Student: The target is a bacterial BrnT family toxin: MKLVWDTQKRNKNLQKHGLAFEDADQVFMRPTLEFLDDRFEYGEDRWIAIGMLGVQCVALVYTEQGEALRVISMRKATKEEQNAYEKAVLF

The starting design is an antibody Fv: VH: EVQLLESGGGLVQPGGSLRLSCAASGITLDSSNSMYWVRQAPGKGLEWIGSILNGGGDTTYYADSAKGRFTISRDNSKNTLYLQMNSLRAEDTAVYYCARGRMPKLYYLSLWGQGTLVTVSS VL: DIQMTQSPSSLSASVGDRVTITCQASESNEFSFLAWYQQKPGKAPKLLIYRTSYLQSGVPSRFSGSGSGTDFTLTISSLQPEDFATYYCQQIYYKGGFIVTFGGGTKVEIK

Modelled complex:
Amino acid sequence: MKLVWDTQKRNKNLQKHGLAFEDADQVFMRPTLEFLDDRFEYGEDRWIAIGMLGVQCVALVYTEQGEALRVISMRKATKEEQNAYEKAVLF
Amino acid sequence: EVQLLESGGGLVQPGGSLRLSCAASGITLDSSNSMYWVRQAPGKGLEWIGSILNGGGDTTYYADSAKGRFTISRDNSKNTLYLQMNSLRAEDTAVYYCARGRMPKLYYLSLWGQGTLVTVSS
Amino acid sequence: DIQMTQSPSSLSASVGDRVTITCQASESNEFSFLAWYQQKPGKAPKLLIYRTSYLQSGVPSRFSGSGSGTDFTLTISSLQPEDFATYYCQQIYYKGGFIVTFGGGTKVEIK
Repeated sequence: MKLVWDTQKRNKNLQKHGLAFEDADQVFMRPTLEFLDDRFEYGEDRWIAIGMLGVQCVALVYTEQGEALRVISMRKATKEEQNAYEKAVLF
Repeated sequence: EVQLLESGGGLVQPGGSLRLSCAASGITLDSSNSMYWVRQAPGKGLEWIGSILNGGGDTTYYADSAKGRFTISRDNSKNTLYLQMNSLRAEDTAVYYCARGRMPKLYYLSLWGQGTLVTVSS
Repeated sequence: DIQMTQSPSSLSASVGDRVTITCQASESNEFSFLAWYQQKPGKAPKLLIYRTSYLQSGVPSRFSGSGSGTDFTLTISSLQPEDFATYYCQQIYYKGGFIVTFGGGTKVEIK
């Protein structure tokens, strides 16, 4: 999968959250709980994927851009998001 | 163009074995693609047989009807997915499709082959 | 296993009619992994709807999907001659393993 991103956002995200956009495709190697991000009119469909990066539950925001996946942000899942993910995966 | 083509179907006796192939063209079978085997008995609905997710990790999942008898594998050097079927039974008679989900939509079968017929009969 | 029940198993309708097909899961699933497929005789299935309500590229806007929890609907707002087919819902869930389930299918015949 080709990943693309804004380099300044990638660097800020790594500094703030300790998560590298280069690892985003690994989140999809296990089941994800996905929602359309409809908080704003972005002019594109943005998705929030709750999933696992190693042992860490993360929230990944992305969009599809042609044959590539454009990574917008990646952070640790909130407790609520992690609980929802665990419920869906375990049950 | 992007295509999946199944082969290896045919007539086989109960208890026999058969290996199906799914040749991919226009895509590389890698971790960006989840691969699926789905069958359809004559006049019946679709039945999931198994999947191989995470191409680099080769994680496989099987329906109960296939567990212990069927094995999914892939050969990246040949860009080909396989279904090894052992201990075949009459109820395994079906058209067998391979299908693909593409990241990030790994669970949605956006590309299908034309199918290959397997007939299990004495 | 979660079972998917489609209703009706078959129907006949005229060109221009609104057609509604339902799919019911035996258990609620927190994942939004419901899909709809169209299959014409002698052909492989074709993906119509992913993530419950989103149209796959190239699918006409007369198709729509909706639902949540256990109850899901595919609607064809104005049936066309090329919509003669069998329709399948599909759900994926994770319960100690990755599981894919198809509904039993709904055959749509044009009167």

How does it sit?

Tutor: The structures and outcomes here are all computed, not measured in a laboratory. Numbering runs sequentially along each chain. Heavy-chain CDR-H3 lies against the target's Phe28, Tyr62, Glu64 and Leu69, with CDR-H1 beside Met1 and Met29. The light chain covers the target's strand around Glu34, nearby Trp47 and the helix carrying Ala88 and Val89.

Student: What happens with heavy-chain Ser32Arg + Lys105Tyr and light-chain Glu30Gln + Tyr54Phe?

Tutor: On the target, Ser32 hydrogen-bonds to Met1's backbone, Lys105 pairs with Glu64, Glu30 pairs with Lys87, and Tyr54 rests on Leu36 and Trp47. Predicted binding is greatly reduced, and no reliable pose emerges. Removing salt bridges may be the cause, but no single mutation can be blamed.

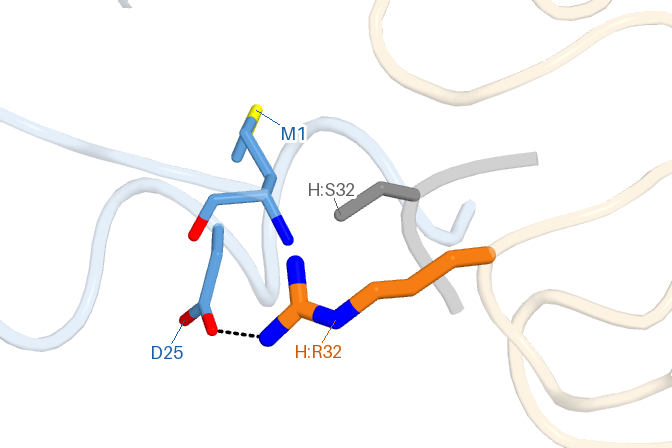
Heavy-chain Ser32Arg near target Met1 and Asp25, with the old side chain gray, the new one orange and target residues blue. Only one of the repeated predictions is pictured each time, with dashes for its possible hydrogen bonds; some don't hold up in repeat predictions, and the text doesn't count them.

Student: And light-chain Arg51Phe alone?

Tutor: This CDR-L2 arginine forms a salt bridge with target Glu34, lies against Trp47 and hydrogen-bonds to Tyr62. The design is far less likely to bind, by the model, which cannot place it confidently. Phenylalanine offers neither charge nor a hydrogen-bond donor, probably leaving those polar partners unsatisfied.

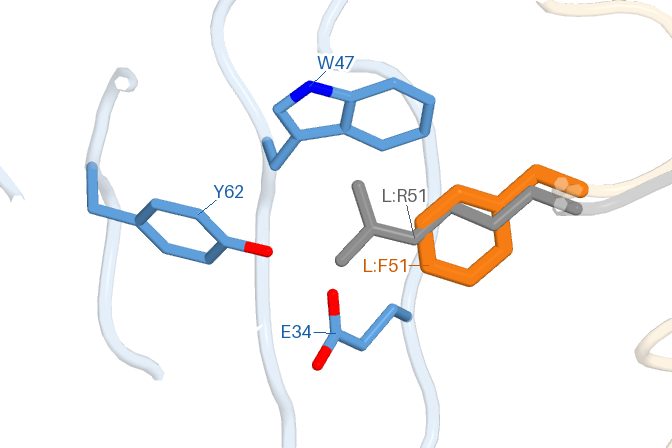
Light-chain Arg51Phe with target Glu34, Trp47 and Tyr62.

Student: What about light-chain Phe33Leu + Tyr94Asn?

Tutor: Phe33 grazes target Thr32, while Tyr94 in CDR-L3 covers Pro31 and Val89. The pair is predicted to be harmful. The pose shifts, with Leu33 brushing target Glu34 and Asn94 meeting Ala88. A small polar residue may cover that hydrophobic patch poorly, though both rings go together.

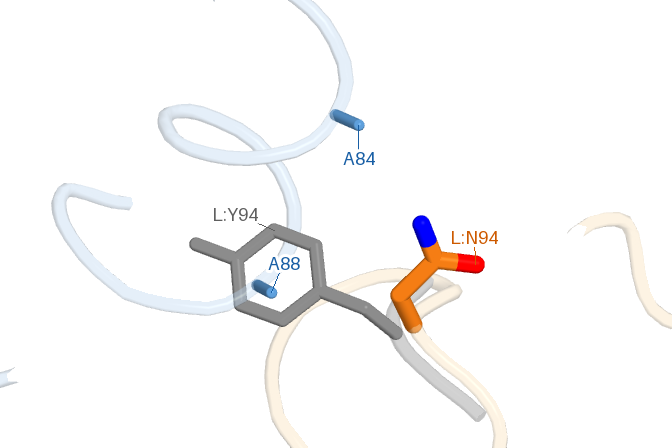
Light-chain Tyr94Asn near target Ala84 and Ala88, the old binder overlaid on the new pose.

Student: How does heavy-chain Leu106Phe + light-chain Arg51His fare?

Tutor: Leu106 touches target Phe28, and Arg51 engages Glu34, Trp47 and Tyr62. Predicted binding is sharply reduced, with no dependable pose. Histidine is shorter than arginine and mostly neutral, so it probably cannot keep the salt bridge; the added ring at 106 might also contribute.

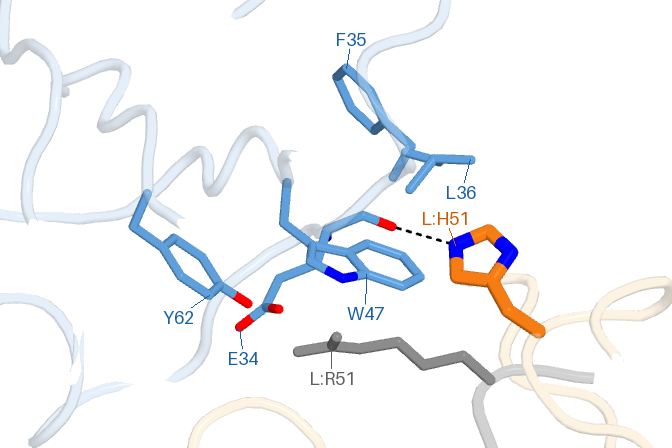
Light-chain Arg51His with target Glu34, Phe35, Leu36, Trp47 and Tyr62.

Student: Take heavy-chain Ser31Asp + Ser32Tyr + Lys105Arg and light-chain Tyr94Phe.

Tutor: The serines touch target Met29 and Met1 respectively, Lys105 pairs with Glu64, and Tyr94 covers Pro31 and Val89. Predicted binding is improved, and this design becomes the parent. On the target, Asp31 stays against Met29, Tyr32 spans Met1, Asp25 and Met29 while hydrogen-bonding to Asp25, Arg105 keeps the salt bridge, and Phe94 adds Leu33. Broader packing plausibly helps, but the credit cannot be divided.

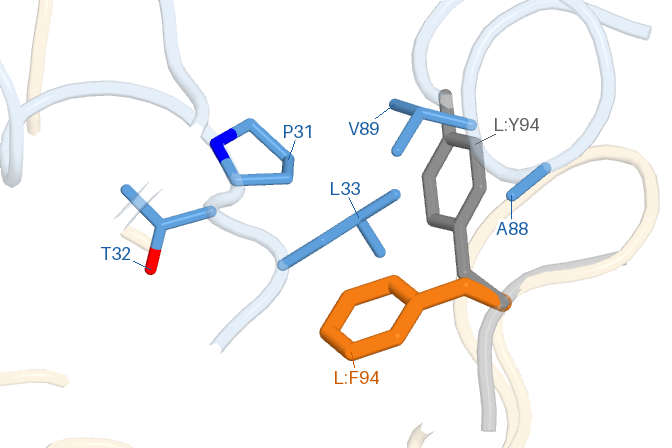
Light-chain Tyr94Phe with target Pro31, Thr32, Leu33, Ala88 and Val89, the old binder overlaid on the new pose.

Student: What does heavy-chain Pro104Tyr + light-chain Phe33Met do?

Tutor: Pro104 nestles among target Phe28, Tyr62, Glu64 and Leu69, and Phe33 now touches Glu34. The combination is predicted to be very harmful, leaving the pose uncertain. Tyrosine may be too bulky for the proline's niche, although the light-chain mutation could matter too.

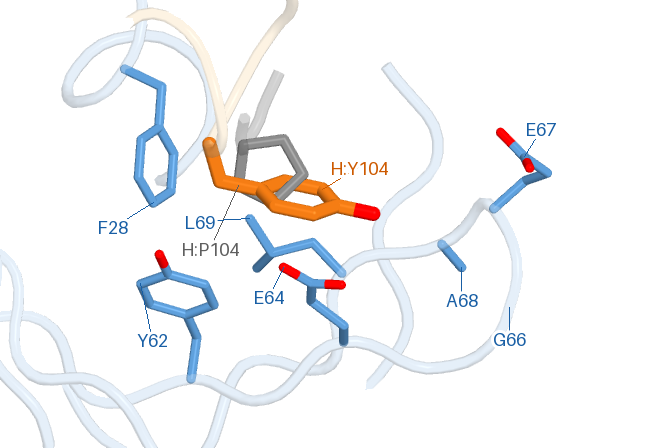
Heavy-chain Pro104Tyr among target Phe28, Tyr62, Glu64 and Leu69.

Student: And heavy-chain Leu106Gln?

Tutor: The leucine rests on target Phe28. Predicted binding is essentially unchanged, and the parent stays. Glutamine only skims target Phe28, Thr32 and Glu34, while heavy-chain Asn54 gains a hydrogen bond to Phe28's backbone. Either the leucine contributes little or that bond compensates.

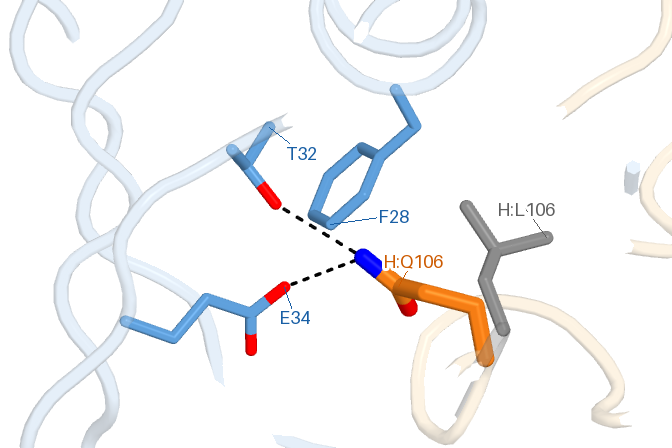
Heavy-chain Leu106Gln near target Phe28, Thr32 and Glu34.

Student: What of heavy-chain Thr59Ile?

Tutor: This CDR-H2 threonine has no lasting contact with the target. The design is more likely to bind, by the model, and is the new parent. Isoleucine reaches target Arg30, heavy-chain Tyr61 meets Pro31, and light-chain Gly96 forms a backbone hydrogen bond with Ala88. Extra nonpolar surface may settle this edge of the interface.

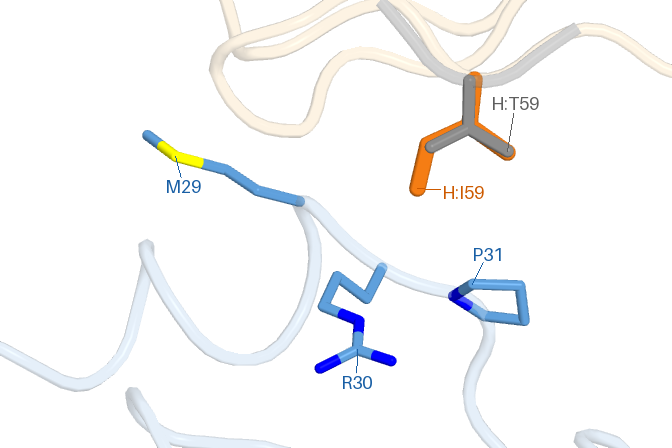
Heavy-chain Thr59Ile beside target Met29, Arg30 and Pro31.

Student: How about heavy-chain Met103Leu?

Tutor: Met103 in CDR-H3 stretches across target Met1, Asp25 and Phe28. Predicted binding is strongly reduced. Leucine retains only Phe28, and the neighbouring heavy-chain Pro104 loses its own contact with that ring. Perhaps the branched side chain fits awkwardly and disturbs the loop.

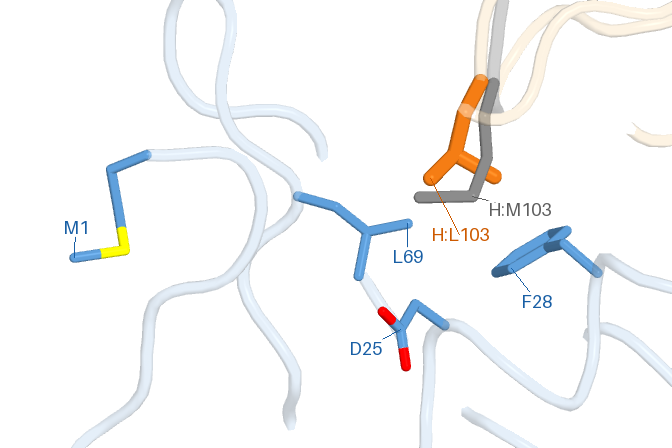
Heavy-chain Met103Leu with target Met1, Asp25, Phe28 and Leu69.

Student: Suppose heavy-chain Asp31Ser restores the starting residue.

Tutor: Asp31 lies against target Met29. The reversal is predicted to be harmful. Serine still touches Met29, but heavy-chain Tyr61 loses target Pro31, and light-chain Phe94 and Gly96 lose Ala88. Aspartate is favored here, though the local contacts do not explain why.

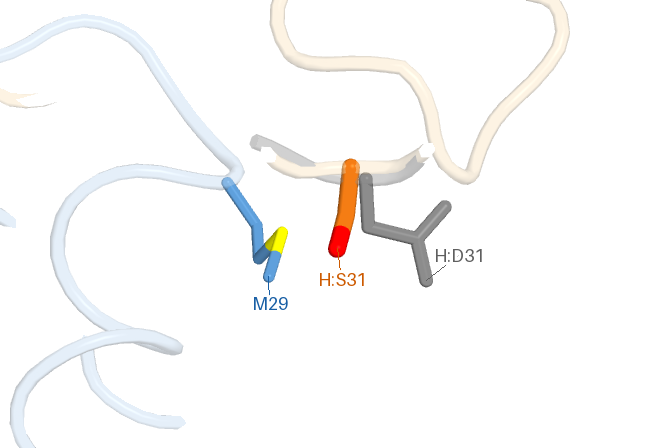
Heavy-chain Asp31Ser beside target Met29.

Student: What comes of heavy-chain Pro104Glu + light-chain Gly96Pro?

Tutor: Pro104 occupies its niche by target Phe28 and Leu69, while Gly96 makes backbone hydrogen bonds with Ala88 and Phe91. This design is less likely to bind, by the model. Glu104 merely grazes target Met1, and Pro96 makes no stable contact. A carboxylate probably suits a largely nonpolar site beside target Glu64 poorly, and proline lacks glycine's backbone NH and flexibility. Either could be responsible.

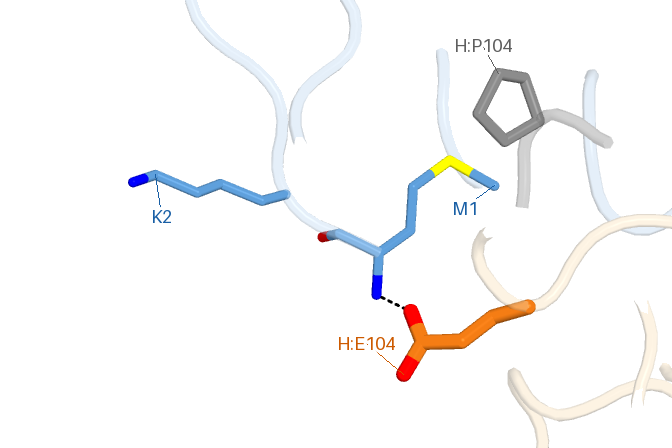
Heavy-chain Pro104Glu near target Met1 and Lys2, the old binder overlaid on the new pose.

Student: And light-chain Phe31Leu?

Tutor: In the parent, this CDR-L1 ring contacts target Leu33 and Ala84. The mutation is predicted to be highly harmful. Leucine touches target Leu33, Ala88 and Val89, but heavy-chain Leu53 and Tyr61 come off Pro31. The ring may help hold the whole antibody in position.

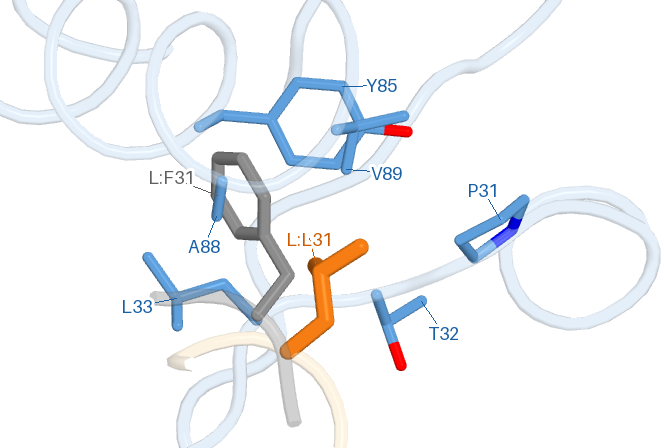
Light-chain Phe31Leu near target Leu33, Ala88 and Val89, the old binder overlaid on the new pose.

Student: Consider heavy-chain Ser34Val + Met103Ala.

Tutor: Ser34 has no persistent target contact, and Met103 spans Met1, Asp25 and Phe28. Predicted binding is improved, so both mutations enter the parent. Val34 also stays off the target, Ala103 keeps only Phe28, and heavy-chain Leu53 gains Arg30. Leucine at 103 also kept only Phe28, so those contacts cannot explain the difference. Alanine may avoid crowding, or valine may support the loops from within; neither is tested alone.

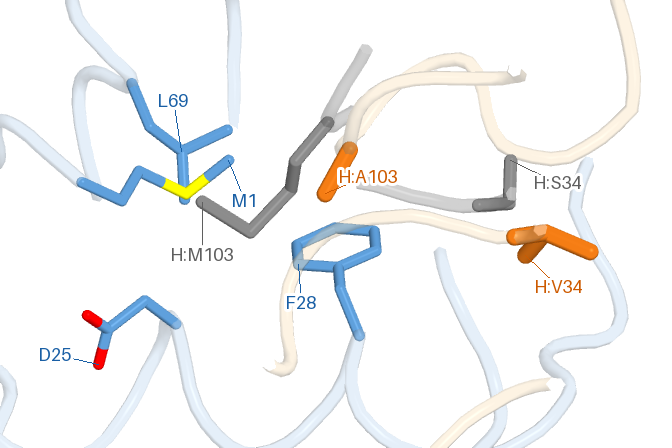
Heavy-chain Met103Ala and Ser34Val, with target Met1, Asp25, Phe28 and Leu69.

Student: What about heavy-chain Pro104Trp + light-chain Phe33Met?

Tutor: Pro104 still sits among target Phe28, Tyr62, Glu64 and Leu69, and Phe33 now lies against Phe35 and Trp47. By the model, the design is much less likely to bind. Trp104 reaches target Met1 but loses Tyr62, Met33 makes no regular contact, and heavy-chain Tyr32 lets go of Asp25. Bulk at 104 may displace CDR-H1, but Phe33Met again clouds the attribution.

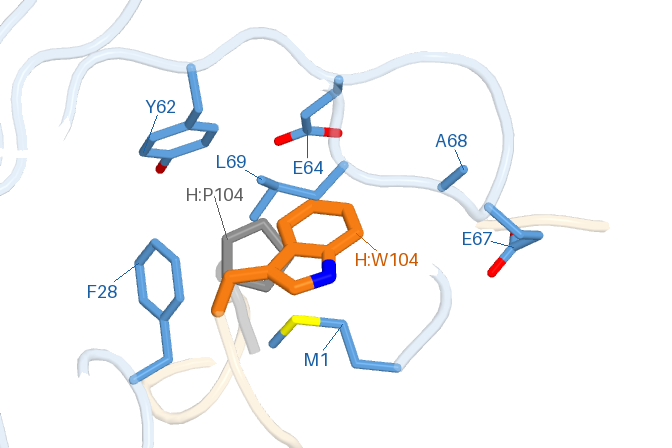
Heavy-chain Pro104Trp among target Met1, Phe28, Tyr62, Glu64 and Leu69.

Student: How does heavy-chain Tyr32Asn + Leu53Ile with light-chain Phe94Leu + Gly97Trp do?

Tutor: On the target, Tyr32 covers Met1, Asp25 and Met29, Leu53 touches Arg30 and Pro31, Phe94 meets Leu33, Ala88 and Val89, and Gly97 bonds to the backbone of Ala88 and Val89. Predicted binding is reduced. Asn32 only hydrogen-bonds to Asp25's backbone, Ile53 keeps just Pro31, Leu94 just Ala88, and Trp97 has no consistent contact. The thinner interface probably accounts for it, with no single culprit.

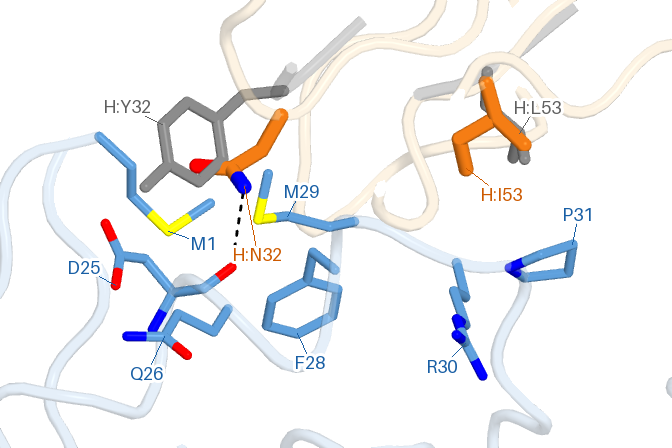
Heavy-chain Tyr32Asn and Leu53Ile near target Met1, Asp25, Met29, Arg30 and Pro31.

Student: And heavy-chain Asp31Thr + Tyr32Arg with light-chain Arg51Ile + Tyr54Trp?

Tutor: Asp31 and Tyr32 cover target Met29, with Tyr32 also bonding to Asp25. Arg51 now pairs with both Glu34 and Glu64, and Tyr54 hydrogen-bonds to Asp45. The set is predicted to be harmful. Thr31 moves to target Asp25 and Phe28, Arg32 pairs with Glu64, Ile51 keeps only Trp47, and Trp54 touches Leu36 and Asp45 without the hydrogen bond. The new salt bridge apparently cannot offset the lost polar contacts.

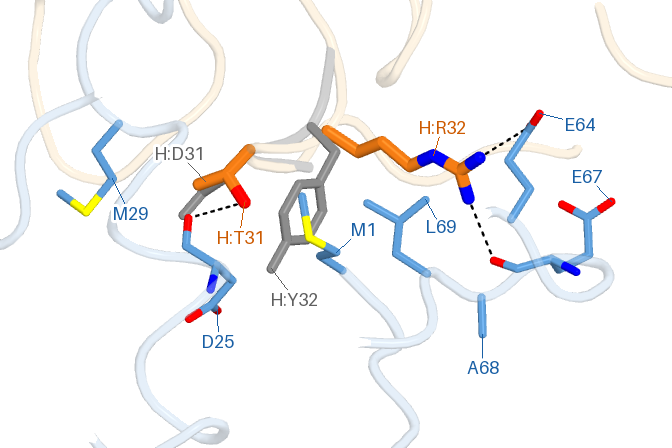
Heavy-chain Tyr32Arg and Asp31Thr near target Met1, Asp25, Met29 and Glu64, the old binder overlaid on the new pose.

Student: Which design is best overall?

Tutor: The one carrying heavy-chain Ser31Asp + Ser32Tyr + Ser34Val + Thr59Ile + Met103Ala + Lys105Arg and light-chain Tyr94Phe. Its interface is confidently modelled, and its predicted binding is greatly improved over the start.

Its sequence is: VH: EVQLLESGGGLVQPGGSLRLSCAASGITLDDYNVMYWVRQAPGKGLEWIGSILNGGGDITYYADSAKGRFTISRDNSKNTLYLQMNSLRAEDTAVYYCARGRAPRLYYLSLWGQGTLVTVSS VL: DIQMTQSPSSLSASVGDRVTITCQASESNEFSFLAWYQQKPGKAPKLLIYRTSYLQSGVPSRFSGSGSGTDFTLTISSLQPEDFATYYCQQIYFKGGFIVTFGGGTKVEIK

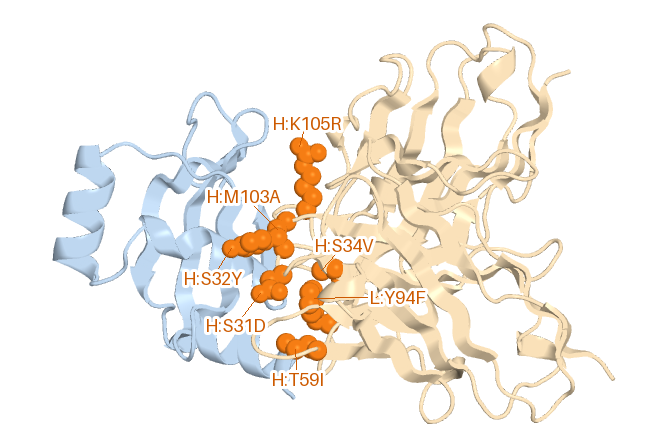
The final complex, with the target pale blue, the binder pale orange and side chains that differ from the start as orange spheres.

Student: So what does this target want from a binder?

Tutor: The predictions favor positive charge facing the target's Glu34 and Glu64, supplied by light-chain Arg51 and heavy-chain Arg105. They favor compact heavy-chain Pro104 against target Phe28 and Leu69, with Ala103 beside it, at least alongside Val34. Heavy-chain Asp31 and Tyr32 suit the target's Asp25 and Met29 patch, and hydrophobic Ile59 suits the edge by Arg30. On the light chain, rings at 31 and 94 cover target Leu33 and its surroundings, while glycines at 96 and 97 let the backbone approach Ala88 and Val89. Heavy-chain 106 tolerates glutamine.

The predictions argue against replacing light-chain Arg51, or putting leucine at light-chain 31 or heavy-chain 103. Bulky or acidic residues at heavy-chain 104 and substitutions of those glycines also look unfavorable, though that evidence comes only from combined mutations.